The binder covers a largely hydrophobic surface of a Flavobacteriales VapC family toxin, from a type II toxin-antitoxin system. This surface is an exposed strand edge flanked by helices and loops. All structures and outcomes here are computed, so every statement about binding is a prediction from a modeled interface.

Target: MRILIDANIIIYSAHKDKESLRKWLQKQSLSISSINQLEVLGYHKITKEEIVLSKNFFSLCQIISITQTIIEEAIKFRQEKSMSLGDSIVAASAKENNLPIATANIKDFEHI

Starting binder: MSLEEFAKIYAKNNKNPKEFKKYVEALEQYAEELREDGIPARASIMPRKDGTGIPTLVIPKDDDFEEQ

The predicted pose of the binder on its target:
């Protein structure tokens, strides 16, 4: 299945007890936003081992660039509800590419 | 209202209703598979004010629900 994942899913899947999540992710056609790379690799507590693992993981993903069209859609998302810059870019990227999202963020993405 | 009922509502406003419904159904199956493995995943829909939605798979962090 084609799916856009956020930074928290990437980080969460790296935990030792999340092998089943990692195996599930490996079966999917993964996309990430460039904002997800920034959030993961730019984390101030990231270790050298985590950088290597994350870069290897990103090499298997389709990377969605942050275009002006995506920014314009992200603006609309943030006008509708309170959400972070990163979440708005992820949501806009999914909308523009007709992708479902996998996320750990209950508030921003499970609004039923 | 059930996820299936929400999916019907949002699908008719989306550009490709059949594809939208297929995504929601697939996410529900994946959420069940992950739950069987102890990961508390849920299928959902992120609503938009224009009546469209984005199919989502929500995987809450352990420290919110299963902290050791």
């Amino acid at each position: 299945m084609r799916i856009l994942i956020d930074a928290n899913i990437i980080i969460y899947s790296a935990h030792k007890d999340k092998e089943s999540l990692r195996k599930w992710l490996q079966k999917q056609s993964l996309s990430i936003s460039s904002i997800n790379q920034l959030e993961v690799l730019g984390y101030h507590k990231i270790t050298k081992e985590e950088i290597v693992l994350s870069k290897n993981f990103f090499s298997l993903c389709q990377i969605i660039s942050i275009t002006q069209t995506i920014i314009e859609e992200a603006i609309k998302f943030r006008q509708e509800k309170s959400m972070s810059l990163g979440d708005s870019i992820v949501a806009a990227s999914a909308k523009e590419n007709n992708l479902p999202i996998a996320t750990a963020n209950i508030k921003d993405f499970e609004h039923i | 209202m059930s996820l299936e009922e929400f999916a019907k509502i949002y699908a008719k406003n989306n550009k490709n209703p059949k594809e939208f419904k297929k995504y929601v159904e697939a996410l529900e199956q994946y959420a069940e598979e992950l739950r069987e493995d102890g990961i508390p995943a849920r299928a959902s829909i992120m609503p938009r004010k224009d009546g469209t939605g984005i199919p989502t798979l929500v995987i809450p962090k352990d420290d919110d629900f299963e902290e050791q």

Each variant mutates the incumbent, the best binder so far, and is compared with it. Mutations carry forward only when a variant becomes the incumbent.

## Positions 34 and 65

Problem: What do Leu34 to Asn and Phe65 to Gln do?

Solution: The variant is a poorer predicted binder. Leu34, in the binder's second helix, rests against target Trp24, and the polar Asn loses that contact. Loop position 65 makes no steady contact either way. Lost packing is a plausible cause, though neither mutation is isolated.

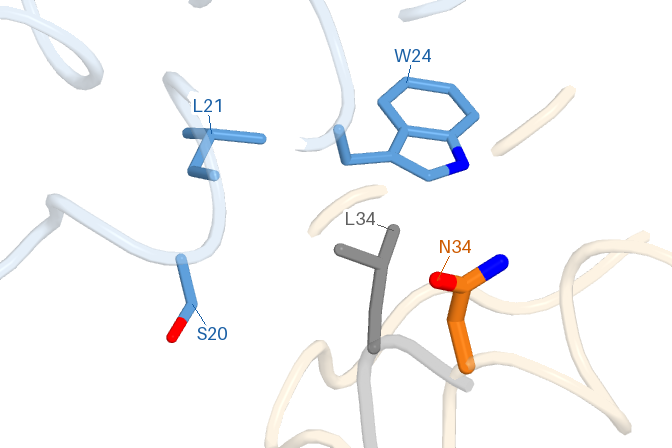
Leu34 to Asn near target Ser20, Leu21 and Trp24, with the old side chain gray, the new one orange and the target blue. Each close-up shows one of several predicted models, with close polar atoms joined by dashes; the text follows the consensus of the predictions, so the two can differ.

## Positions 46 and 56

Problem: How do Met46 to Leu and Thr56 to Val fare, one in each binder strand?

Solution: The pair is predicted to bind more tightly and becomes the incumbent. Leu46 keeps target Phe109 and trades Ala91 for Phe77, a suitable aromatic partner for a branched hydrocarbon. Val56 only grazes target Ile101, Thr103 and Phe109, whereas Thr packed against Ile101 and Phe109. The credit cannot be divided.

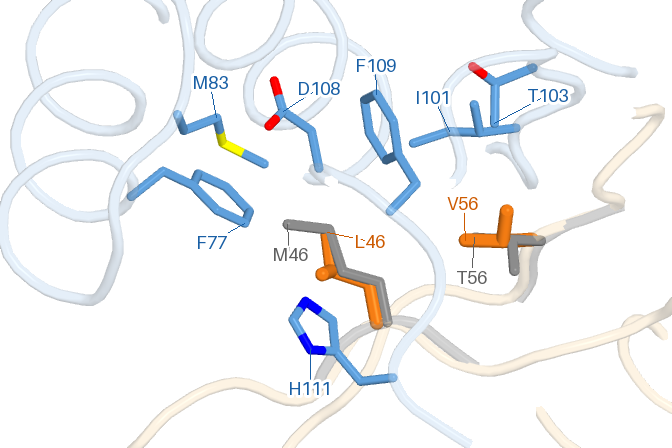
Met46 to Leu and Thr56 to Val among target Phe77, Ile101 and Phe109.

## Position 61

Problem: What follows from Lys61 to Pro, in the loop after the second strand?

Solution: The calculation favors it, making it the incumbent. Lys lay against target Tyr12, and Pro touches both Tyr12 and Ala104. Its rigid ring may also steady the loop.

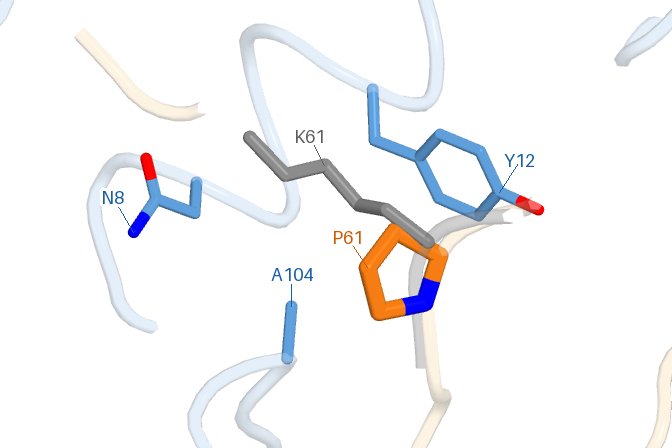
Lys61 to Pro beside target Tyr12 and Ala104.

## Position 57

Problem: What does Leu57 to Ala do in the second strand?

Solution: Predicted binding is much weaker. Ala keeps the backbone hydrogen bonds to target Ile101 and Thr103 and the contact with Ala102, but cannot reach Trp24. Strand pairing apparently needs the support of a larger nonpolar side chain.

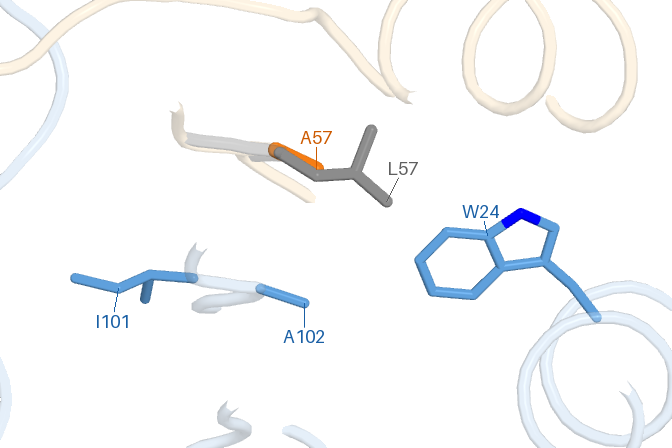
Leu57 to Ala near target Trp24, Ile101 and Ala102.

## Positions 19 and 42

Problem: How do Glu19 to Met and Arg42 to Leu compare with the incumbent?

Solution: The variant scores below it. In the second helix, Met19 gives up a hydrogen bond to target Asn98. In the first strand, Leu42 touches target His111 but cannot form Arg's salt bridge to Glu110. Either loss could matter.

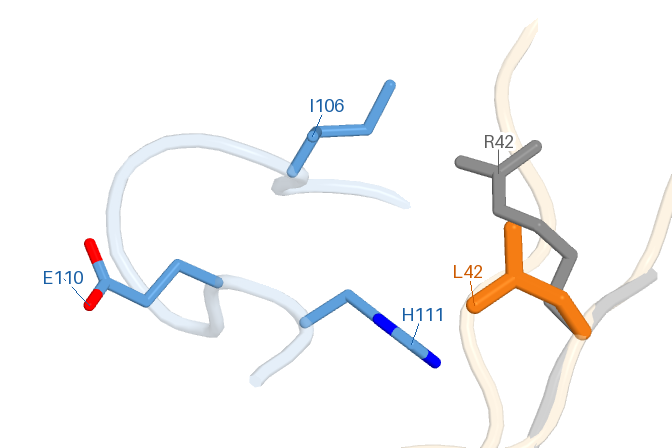
Arg42 to Leu near target Ile106, Glu110 and His111.

## Positions 57 and 61

Problem: What comes of Leu57 to Val with Pro61 to Tyr?

Solution: This is a far poorer predicted binder. Val57 retains the strand pairing but, like Ala, misses target Trp24, suggesting that reach matters as well as hydrophobicity. Tyr61 keeps target Tyr12 and loses Ala104, which may add to the cost.

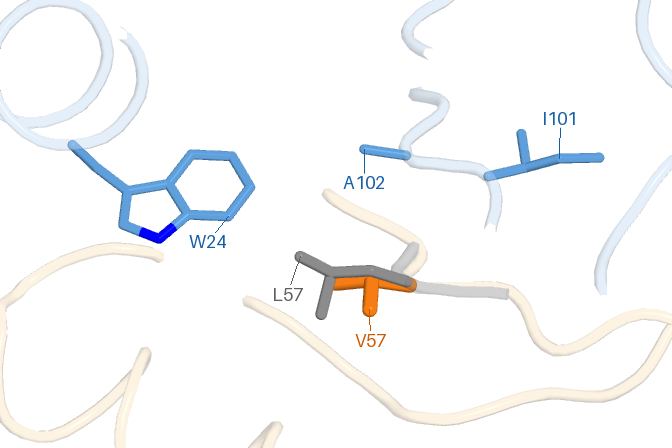
Leu57 to Val near target Trp24, Ile101 and Ala102.

## Positions 30 and 54

Problem: What is the effect of Tyr30 to Phe and Ile54 to Leu?

Solution: The calculation strongly disfavors them. In the second helix, Phe30 keeps target Trp24 but loses Met1 and Ile3. In the second strand, Leu54 keeps target Ile101 while exchanging Phe77 and Lys95 for Ala91 and Ala94. Even conservative swaps can rearrange packing, though the cause here is not isolated.

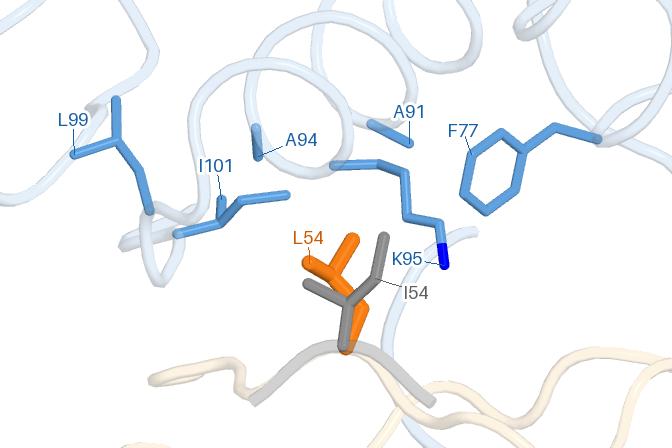
Ile54 to Leu among target Phe77, Ala91, Ala94, Lys95 and Ile101.

## Positions 34 and 48

Problem: How do Leu34 to Lys and Arg48 to Met perform?

Solution: They are predicted to bind far worse. Lys34 exchanges packing on target Trp24 for a hydrogen bond to Ser20. Met48, in the first strand, still touches target Phe77 but lacks the charge for Arg's salt bridges to Glu73 and Glu80. Both losses may contribute.

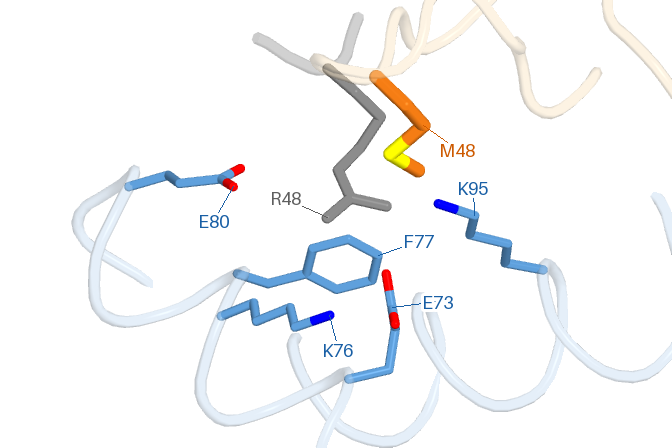
Arg48 to Met near target Glu73, Phe77 and Glu80.

## Position 42

Problem: What does Arg42 to Tyr do?

Solution: It is predicted to bind more weakly. The salt bridge to target Glu110 disappears, and Tyr only brushes Ile106. Leu also lost this bridge, so positive charge seems useful here.

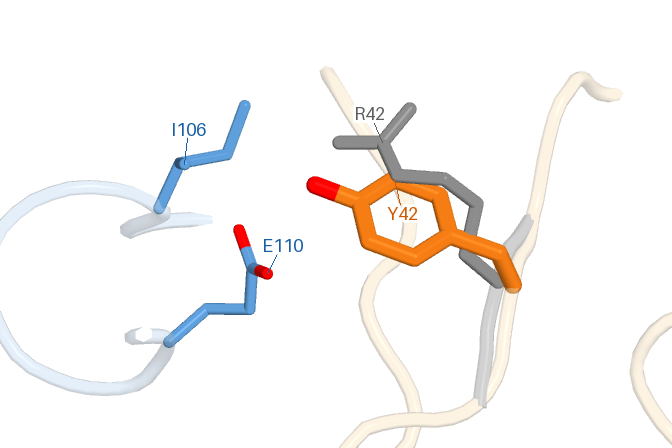
Arg42 to Tyr near target Ile106 and Glu110.

## Positions 33 and 68

Problem: What happens with Glu33 to Asp and Gln68 to Asn?

Solution: Predicted binding is about the same, and the incumbent stays. The shorter side chains lose a glancing contact with target Trp24 at helix position 33 and packing on target Tyr43 at the binder's tail. Both contacts look dispensable.

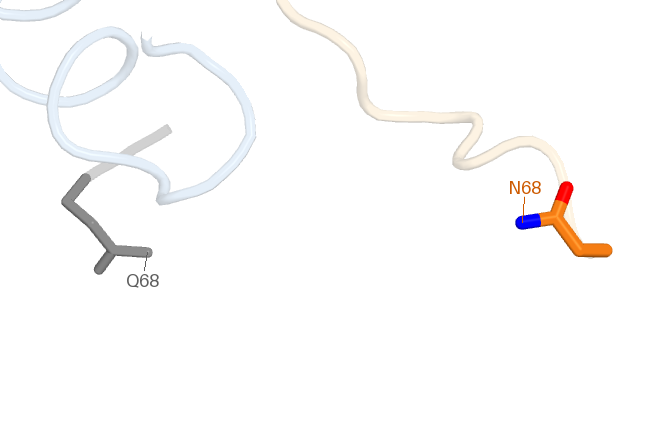
Gln68 to Asn, with the old binder overlaid on the new pose and no target residue close enough to draw.

## Positions 33 and 45

Problem: Where do Glu33 to Met and Ile45 to Glu leave the design?

Solution: It scores far below the incumbent. Neither new residue makes steady contact, and the binder shifts on the target. Ile45, in the first strand, covered target Ile112, as did binder Phe6 and Tyr10, and all three contacts vanish. A charge may disrupt this nonpolar cluster, although Met33 could share the blame.

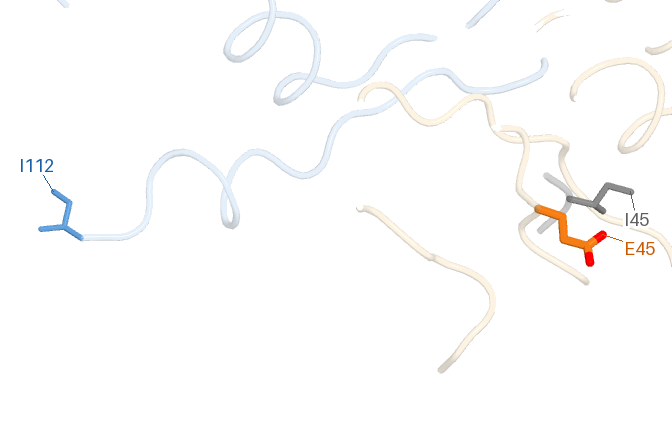
Ile45 to Glu near target Ile112.

## Position 39

Problem: How does Ile39 to Met fare, in the loop after the second helix?

Solution: The calculation disfavors it. Met keeps target Leu21 but trades Ser20 for Lys18, and binder residues 23, 27 and 30 lose contacts. The compact Ile may seat that helix better.

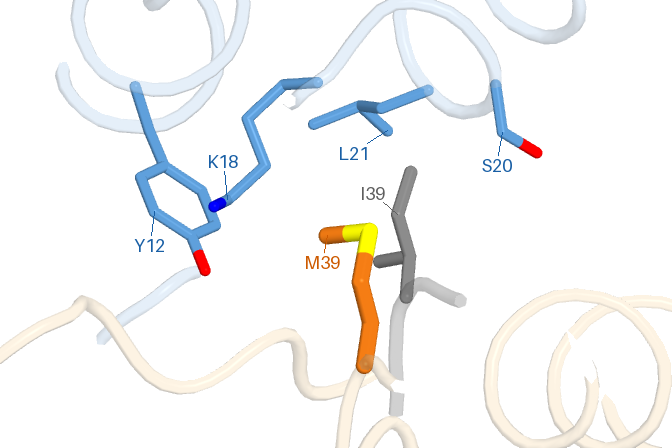
Ile39 to Met near target Lys18, Ser20 and Leu21.

## Positions 57 and 58

Problem: What results from Leu57 to Gln and Val58 to Leu?

Solution: The variant is predicted to bind much more weakly. Polar Gln57 preserves the backbone pairing but loses target Trp24. Leu58 adds target Ile106 and Phe109 to Val's contact with Glu110, so more contacts need not mean a better prediction.

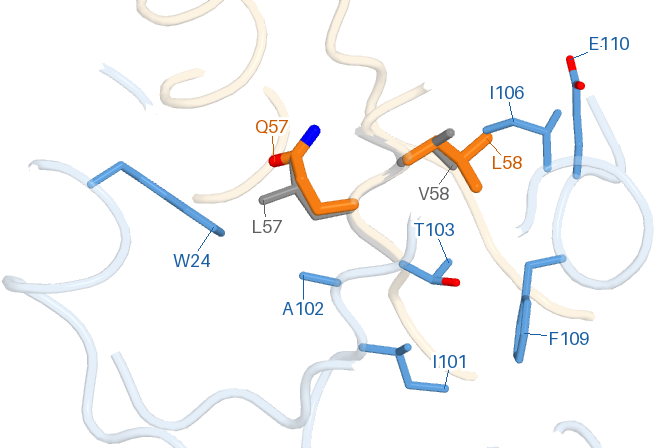
Leu57 to Gln and Val58 to Leu near target Trp24, Ile106, Phe109 and Glu110.

## Positions 10 and 57

Problem: How do Tyr10 to Met and Leu57 to Ser compare?

Solution: They score far below the incumbent. The model cannot place the binder reliably, so new contacts are unknown. Tyr10, in the first helix, had touched target Ile112. A small, polar Ser57 fits the pattern of costly Leu57 replacements, but is not tested alone.

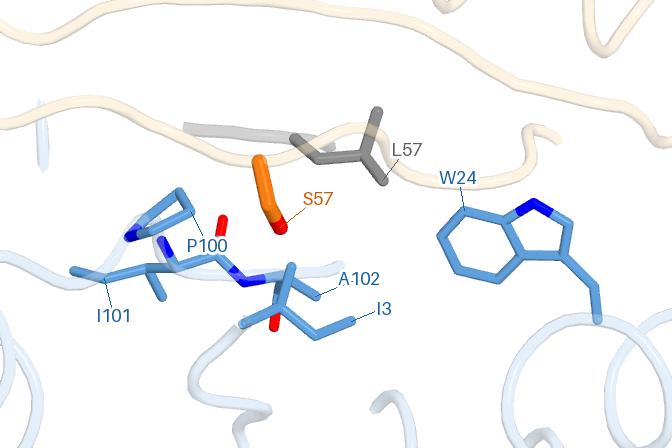
Leu57 to Ser near target Trp24, Ile101 and Ala102.

## Position 30

Problem: What does Tyr30 to Ser do?

Solution: It scores level with the incumbent and is not kept. Ser loses target Met1 and Ile3 but still touches Trp24 and gains a hydrogen bond to it, perhaps in compensation. Since these lost contacts are tolerated, Leu54 becomes the likelier cause of the earlier drop alongside Phe30.

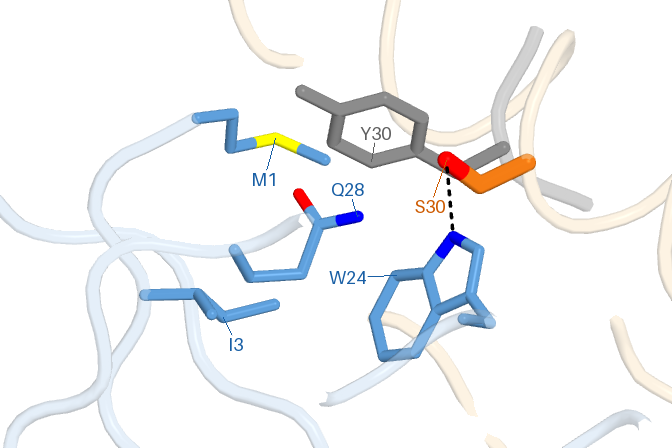
Tyr30 to Ser near target Met1, Ile3 and Trp24.

## Positions 19, 23 and 30

Problem: What about Glu19 to Leu, Tyr23 to Gln and Tyr30 to Ser, all in the second helix?

Solution: This better predicted binder becomes the incumbent. Leu19 loses the hydrogen bond to target Asn98. Gln23 no longer packs against Asn98, but keeps Tyr's hydrogen bond to its backbone and the contacts with target Met1 and Pro100. Ser30 again bonds to target Trp24. Farther away, binder Ile59 and Pro60 engage target Tyr12, so the binder may settle differently. Ser30 alone was neutral, and no single mutation can claim the gain.

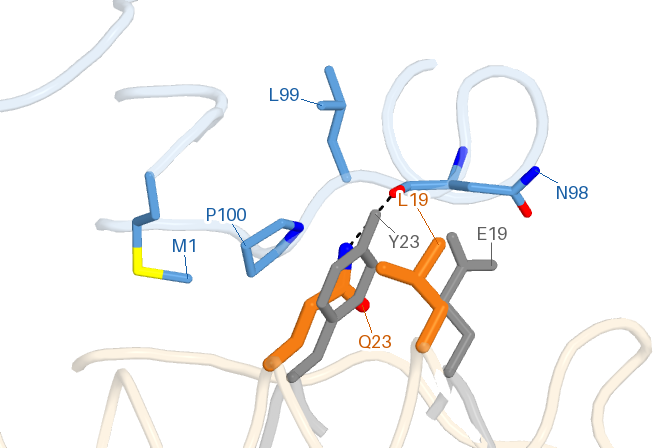
Tyr23 to Gln and Glu19 to Leu near target Met1, Asn98 and Pro100.

## Positions 23 and 59

Problem: What follows from Gln23 to Ile and Ile59 to Met?

Solution: The pair is strongly disfavored by the calculation. Ile23 cannot hydrogen-bond to the target Asn98 backbone and also loses Met1. Met59, in the second strand, keeps target Ile9, Leu21 and the pairing with Thr103, but trades Tyr12 for Trp24. Either change could be responsible.

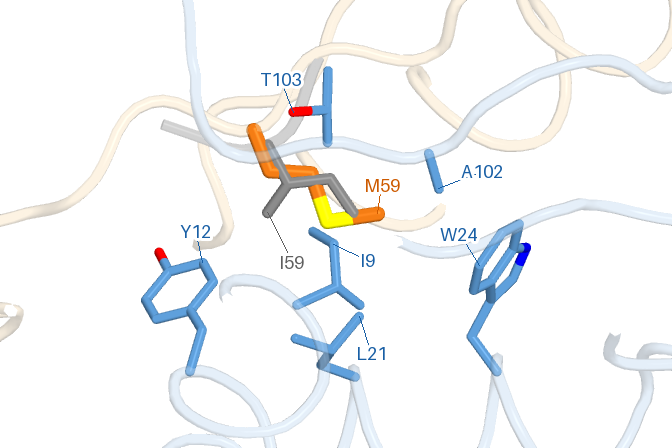
Ile59 to Met among target Ile9, Tyr12, Leu21 and Trp24.

## Position 37

Problem: What does Asp37 to Ser do at the end of the second helix?

Solution: Predicted binding is essentially unchanged, so the incumbent stands. Contact with target Ser20 becomes slight, while binder Glu33 gains a salt bridge to target Lys27. This position seems tolerant of a small polar residue.

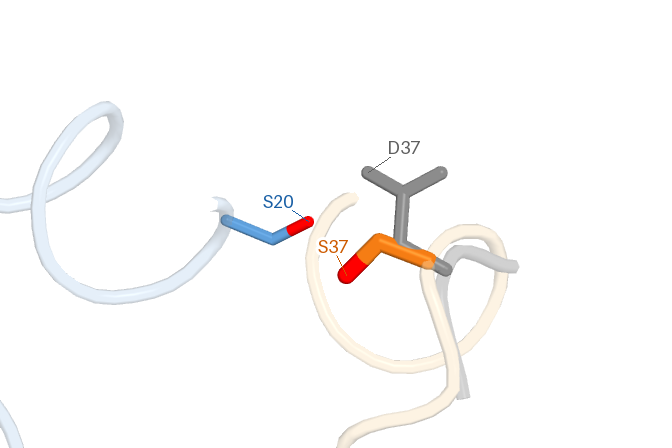
Asp37 to Ser beside target Ser20.

## What the target wants

The best design carries Glu19 to Leu, Tyr23 to Gln, Tyr30 to Ser, Met46 to Leu, Thr56 to Val and Lys61 to Pro. It is predicted to bind far better than the start, with a confidently modeled interface.

Final binder: MSLEEFAKIYAKNNKNPKLFKKQVEALEQSAEELREDGIPARASILPRKDGTGIPVLVIPPDDDFEEQ

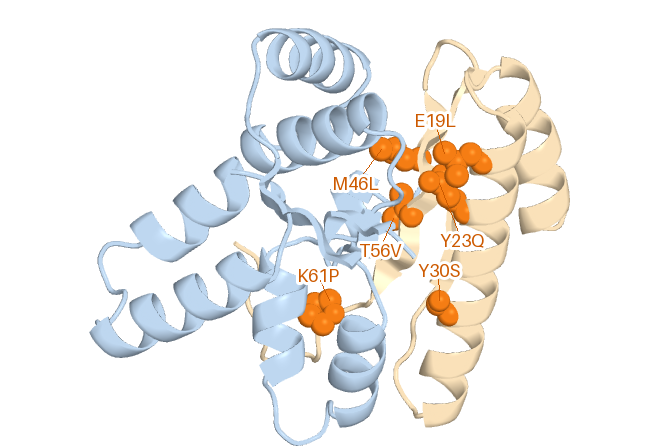
The final complex, with the target pale blue, the binder pale orange and side chains differing from the start as orange spheres.

The predictions favor a binder strand paired with target Ile101 and Thr103, with Leu57 reaching target Trp24. Every variant replacing that Leu fares much worse. They also favor Ile39 by target Leu21 and Pro61 in the loop near target Tyr12. Evidence from combined mutations supports nonpolar binder residues at 34, 45, 46 and 56, Ile at 54 and 59, and a hydrogen-bond donor at 23.

Around this core, the calculation prefers binder Arg42 facing target Glu110 and probably Arg48 facing target Glu73 and Glu80. Binder positions 30, 33, 37 and 68 tolerate smaller polar residues. The changes to avoid are shortening Leu57, putting polar or charged groups against the target's hydrophobic patches, and removing those arginines.